Researcher: The surface to be covered is a helical patch on a TIGR02301 family protein from Devosiaceae. The binder is a nanobody, numbered sequentially along its chain.

Target: MMARLWKSLALAAMLAGLCAPAQAIDPLYQRQLERLAEIMGSLYFLQPLCTGPGEDWRAQMEELLTLDQPDDDRRQRLAGAFNQGYTAYARFHRACTPTAREALRRLLAEAEKTAREIHTRYAE

Starting nanobody: QVQLQESGGGLVQAGGSLRLSCATSTHNISRYVMAWFRQAPGKEREFVAVLSADGGRTDYANSVKNRFTISRDNAKNTVYLQMNSLKPEDTAVYYCAAIFGAFSTTNPSSFDNWGQGTQVTVSS

Here is the predicted structure of the unmutated complex.
Amino acid sequence: MMARLWKSLALAAMLAGLCAPAQAIDPLYQRQLERLAEIMGSLYFLQPLCTGPGEDWRAQMEELLTLDQPDDDRRQRLAGAFNQGYTAYARFHRACTPTAREALRRLLAEAEKTAREIHTRYAE
Amino acid sequence: QVQLQESGGGLVQAGGSLRLSCATSTHNISRYVMAWFRQAPGKEREFVAVLSADGGRTDYANSVKNRFTISRDNAKNTVYLQMNSLKPEDTAVYYCAAIFGAFSTTNPSSFDNWGQGTQVTVSS
């Protein structure tokens, strides 16, 4: 029941925009979704570095794209955000320092908060 | 940053084939999203093909699907574009591009490393 709420919202938004240009209107949650994608990219690097095998954040990003079904422009912005989050840590961190561990903890909390905000604010 | 060198461009008759190469001696490309873009005179640079950092996922522009193949040889630190069934519309300068990241993108503004380009000319 709950897992499909945003697919229904995305479909309704597309139908409401039928008179709009093809490159049309971002959903109201697009900025928050880009932040979530960025966090997932950072977690994709940090979590294996600090805790070993865990959540597959690249697979979670693929599932997000499958459920949201963005147009090409939105998909590319979301993918870019994921890569920015990954690069922010991967270029400069070689080991799980105390700073990297704190970033991991903070980003996990922010990911949960951001996902809840998207679900609560823009779901049925 | 990453210094990319394209080679293999030239003049070819319509229906022919050409193989472009993109190599670097400055970085290991195995952690980079690698892509080919092209630019015809008076046109914007357009996406051609992309290969994910792990090498398992590819995507192509619709205009080149089933004719072009992107691949990589990690031992030679080289990315290839095999171009078959060439058409005059494929005439362009072809650019190799790279971004340090884990998730493929087709947006040229997401890439921060570019080669100098190689000319491909397809005569009818």

Modeller: Every structure and binding effect here comes from computation, not experiment.

Researcher: The starting nanobody is our template until something beats it, and it has no reliable pose. Can I order S52D/F100V/D112S, spanning CDR2 and CDR3, without losing binding?

Modeller: Yes, predicted binding holds steady. The pose stays uncertain, and the template is unchanged.

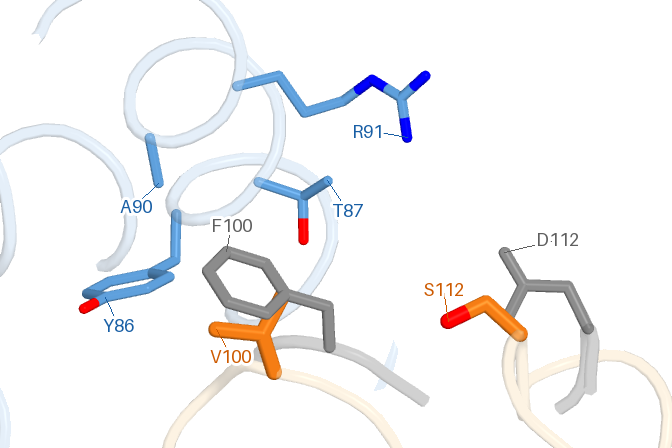
F100V and D112S with target Y86, T87, A90 and R91, showing old side chains in gray, new ones in orange and target residues in blue. These views use one predicted model apiece and draw its polar contacts as dashes; some don't hold up in repeat predictions, and the text doesn't count them.

Researcher: Say whether D54V/R57N/T105N, in the same loops, raises binding.

Modeller: It doesn't; modelled binding is flat, still without a dependable pose.

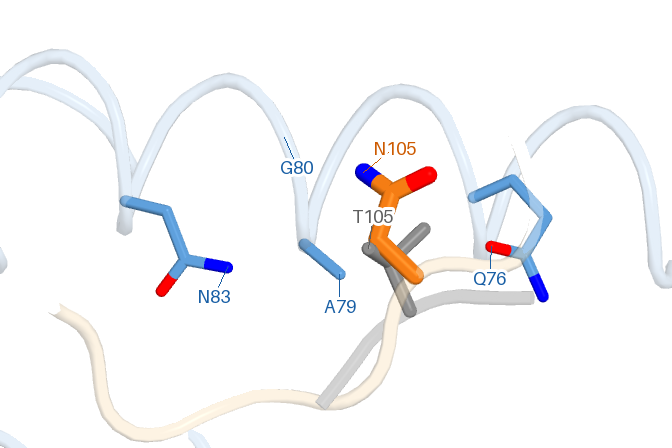
T105N with target Q76, A79, G80 and N83.

Researcher: Is R57N/D112W enhancing, neutral or detrimental?

Modeller: Detrimental, by prediction. There are no trustworthy contacts to explain why.

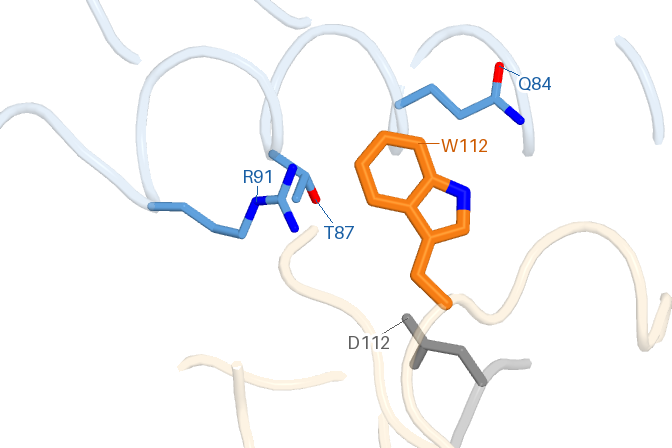
D112W with target Q84, T87 and R91.

Researcher: Can I safely order R57K/F103H/D112S?

Modeller: No, binding is expected to drop. This mutant also lacks a clear placement, so the cause is unknown.

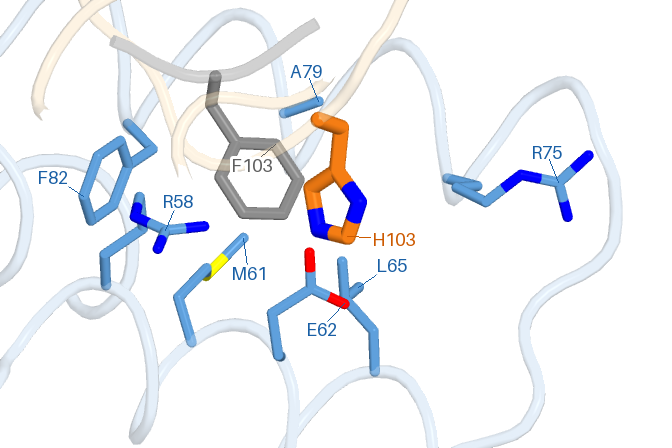
F103H with target R58, M61, E62, A79 and F82.

Researcher: Does S110E, in CDR3, raise binding?

Modeller: It does in the prediction, and it becomes the template. A pose emerges with binder E110 against target G80, though that contact hardly explains the gain.

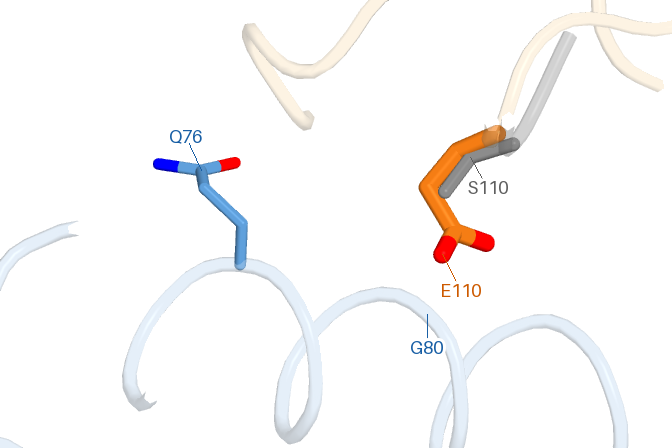
S110E with target Q76 and G80.

Researcher: In CDR3, G101 grazes target N83, Y86 and T87. How would you classify G101Y?

Modeller: Detrimental to predicted affinity. The pose becomes uncertain, perhaps because a tyrosine ring cannot fit where glycine sat.

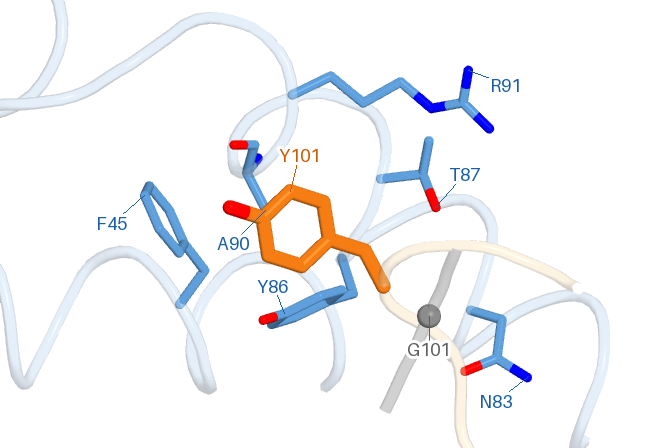
G101Y laid onto the earlier pose, with target N83, Y86, T87 and A90.

Researcher: Its neighbour A102 rests on target Y44 and hydrogen-bonds through its backbone to R58 and N83. Can I order A102Q without worry?

Modeller: No, predicted binding falls, and no clear pose remains. Glutamine may be too long or polar for this partly aromatic spot.

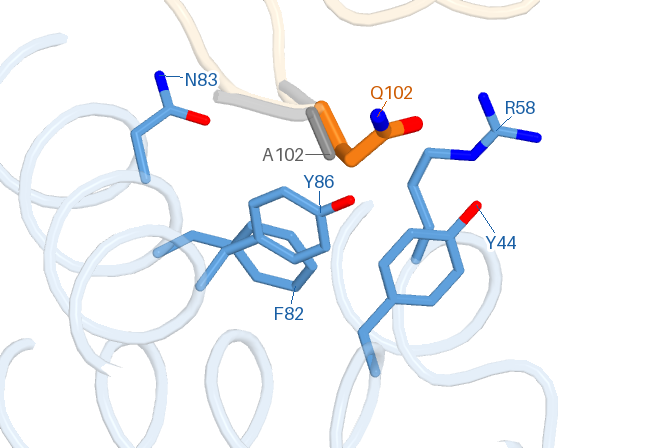
A102Q with target Y44, R58, F82, N83 and Y86.

Researcher: F100L/G101A/A102V changes both those positions plus F100, which lies against target T87, A90 and R91, its backbone bonded to T87. Say whether it raises binding.

Modeller: It does, by a large computed margin, and becomes the template. L100 meets target Y86 and A90 and keeps the T87 bond, A101 meets N83, and V102 nestles among Y44, R58, F82 and Y86. Binder F103 loses target L65, while T105 and T106 lose hydrogen bonds to Q76. Better nonpolar packing plausibly outweighs those losses, but no single replacement can take the credit.

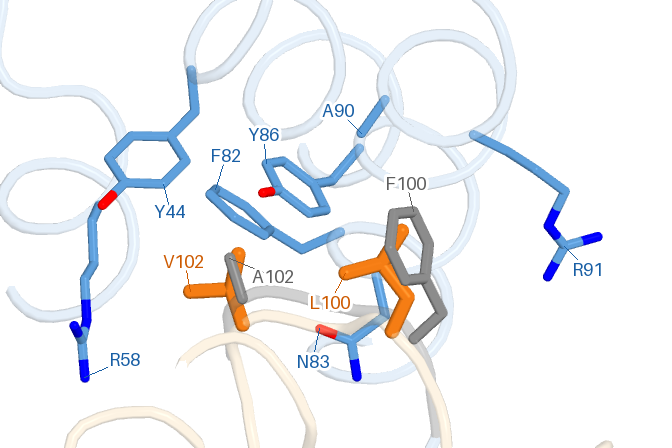
A102V and F100L with target Y44, R58, F82, Y86 and A90.

Researcher: T105 in CDR3 now has no lasting target contact. Classify T105V.

Modeller: Enhancing, as modelled, and carried forward. V105 takes over target A79 from binder F103, and the T106 backbone regains its bond to target Q76. Trading a hydroxyl for a methyl probably suits alanine's nonpolar surface.

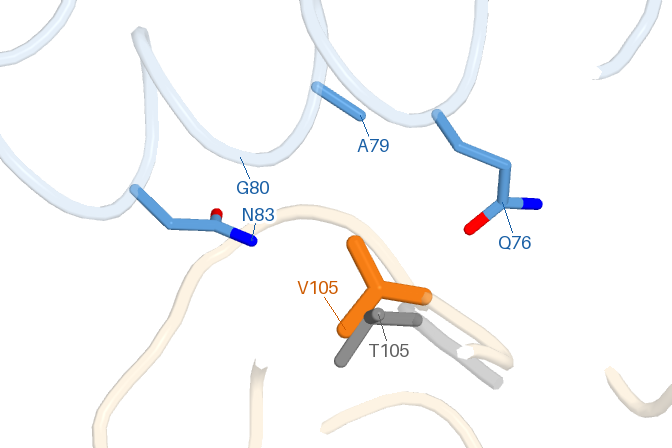
T105V with target Q76, A79, G80 and N83.

Researcher: Besides those V105 and T106 contacts, D54 in CDR2 forms a salt bridge with target R58. Can I order D54T/V105I/T106D without losing binding?

Modeller: No, expected binding drops. The bridge goes and I105 only skims the target, although D106 keeps the Q76 bonds and F103 regains A79. Poorer fit at 105 may contribute, but the effects cannot be separated.

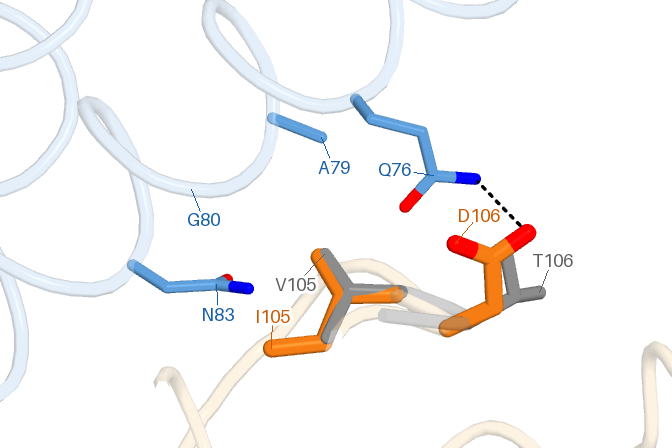
V105I and T106D with target Q76, A79, G80 and N83.

Researcher: S104 in CDR3 brushes target R75 and A79. Does S104A raise binding?

Modeller: It does, by prediction, and joins the template. A104 only brushes target Q76 and A79, so direct contact explains little. Binder R57 no longer sits near target R58, which may ease charge repulsion.

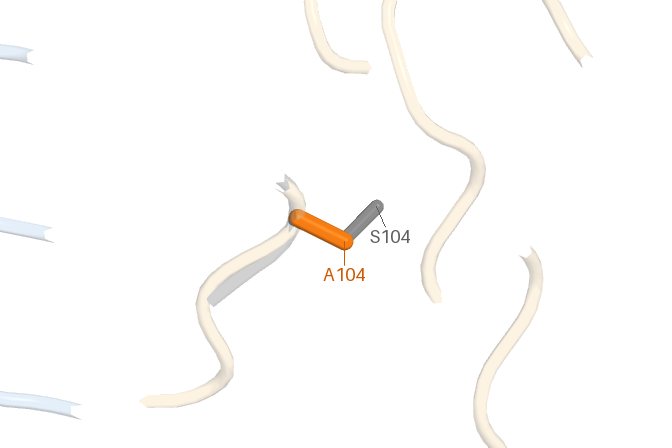
S104A, with no target residue close enough to draw.

Researcher: In CDR3, I99 lightly touches target R91, and A101 rests on N83. Classify I99L/A101G.

Modeller: Enhancing in the model, so both are kept. L99 now lies against target N83, G101 makes only glancing contacts, and F103 regains A79. Leucine may take over the packing while glycine lets the loop settle.

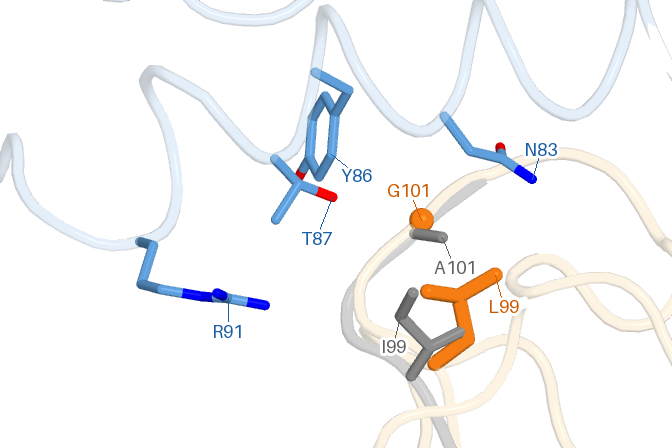
A101G and I99L with target N83, Y86, T87 and R91.

Researcher: Can I safely order D54L, given that aspartate's salt bridge to target R58?

Modeller: Yes, predicted binding holds steady, and the template stays. L54 leans on R58, and the backbone of binder A53 hydrogen-bonds to it, possibly offsetting the lost bridge.

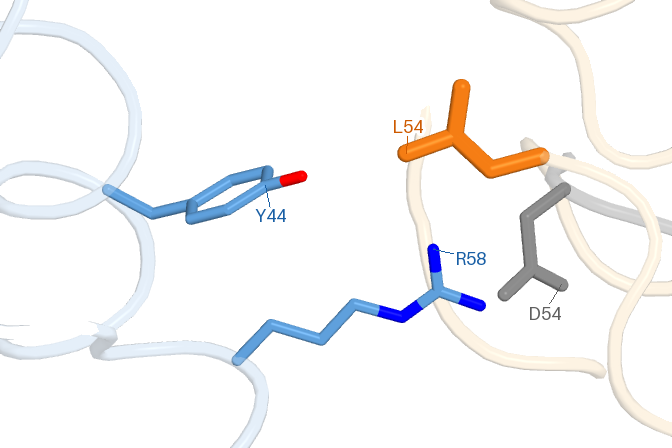
D54L with target Y44 and R58.

Researcher: Binder G101 skims the target, F103 contacts target R58, M61, E62, A79 and F82, and T106 bonds to Q76. Say whether G101L/F103K/T106H raises binding.

Modeller: It doesn't; computed binding falls sharply, and the pose changes. L101 occupies much of the phenylalanine's former site, K103 brings positive charge near target R58, and H106 loses Q76. Crowding and repulsion could both contribute.

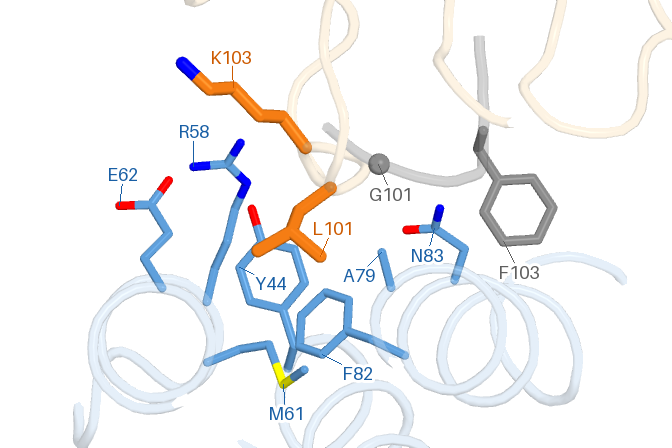
G101L and F103K, with the old binder laid onto the new pose, beside target R58, M61, E62 and F82.

Researcher: D54A/G101N/D112E replaces that glycine and two aspartates, D54 bridging to target R58 and D112 to R91. How does it classify?

Modeller: Strongly detrimental, by prediction. Both bridges vanish. N101 hydrogen-bonds to target N83 and T87, but binder L100 loses its T87 bond and its packing on Y86 and A90. The new bonds may come at the cost of displacing the loop.

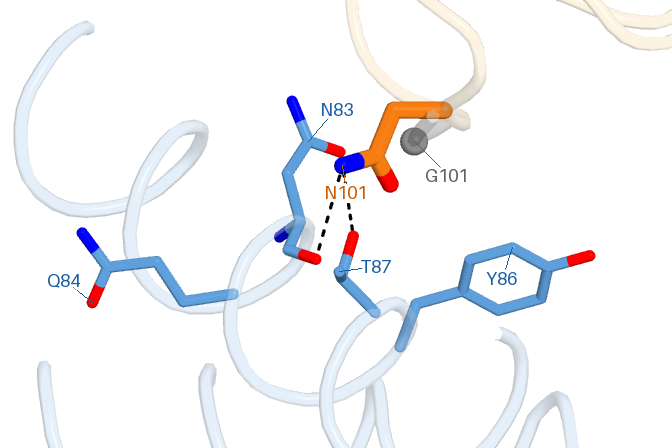
G101N with target N83, Q84, Y86 and T87.

Researcher: With D54 paired to target R58 and V105 resting on A79, can I order D54Y/V105K without worry?

Modeller: No, expected binding drops steeply. Y54 only grazes target R58 and Y86, while K105 lies along A79 and G80 and bonds to the Q76 backbone. Binder L100 again loses its T87 bond and its hold on Y86 and A90, suggesting a costly loop shift.

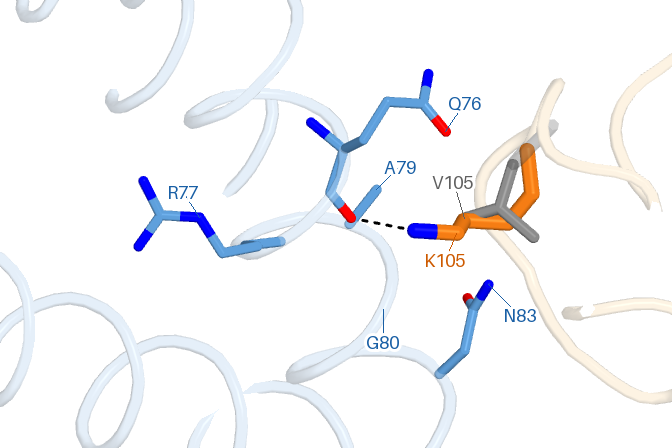
V105K with target Q76, A79, G80 and N83.

Researcher: The template's L100 sits against target Y86, A90 and R91, its backbone bonded to T87. Does L100I raise binding?

Modeller: It doesn't; it lowers predicted binding. I100 keeps Y86 and the T87 bond but loses A90 and R91. Branching nearer the backbone probably fits this stretch of helix less well.

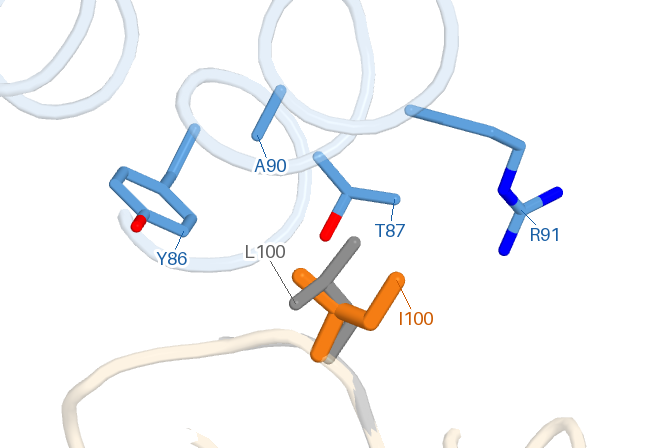
L100I with target Y86, T87, A90 and R91.

Researcher: Which design comes out best?

Modeller: The one carrying I99L/F100L/A102V/S104A/T105V/S110E. It is predicted to bind far better than the start, with a confidently modelled interface.

Its sequence: QVQLQESGGGLVQAGGSLRLSCATSTHNISRYVMAWFRQAPGKEREFVAVLSADGGRTDYANSVKNRFTISRDNAKNTVYLQMNSLKPEDTAVYYCAALLGVFAVTNPSEFDNWGQGTQVTVSS

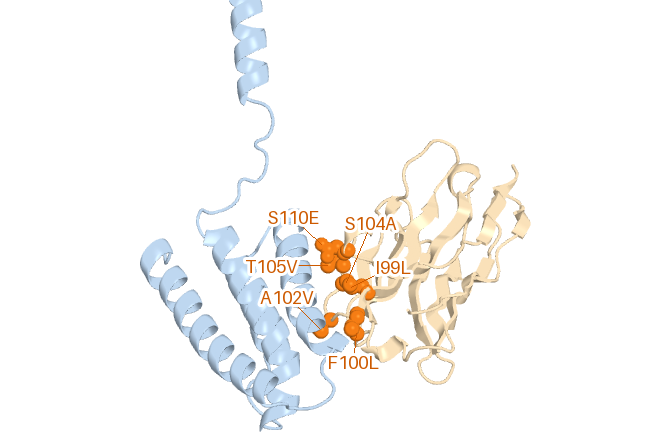
The final complex, with the target pale blue, the binder pale orange and side chains that differ from the start as orange spheres.

Researcher: What does this target want from a binder?

Modeller: The predictions favor a largely nonpolar CDR3 fitted to the target's helices. That means leucine at 99 against target N83, leucine at 100 across Y86, A90 and R91, valine at 102 among Y44, F82 and Y86, phenylalanine at 103 by M61 and F82, and valine at 105 on A79. The loop's backbone hydrogen-bonds to target N83 and T87, and T106 bonds to Q76.

Binder D112 and D54 pair with target R91 and R58, though leucine serves about equally at 54. Binder A104 and E110 are favored for less clear reasons.

The predictions argue against tyrosine at 101, glutamine at 102 and isoleucine at 100. Keeping 101 small and avoiding lysine at 103 and 105 also look prudent, though that advice rests mostly on mutants with several replacements.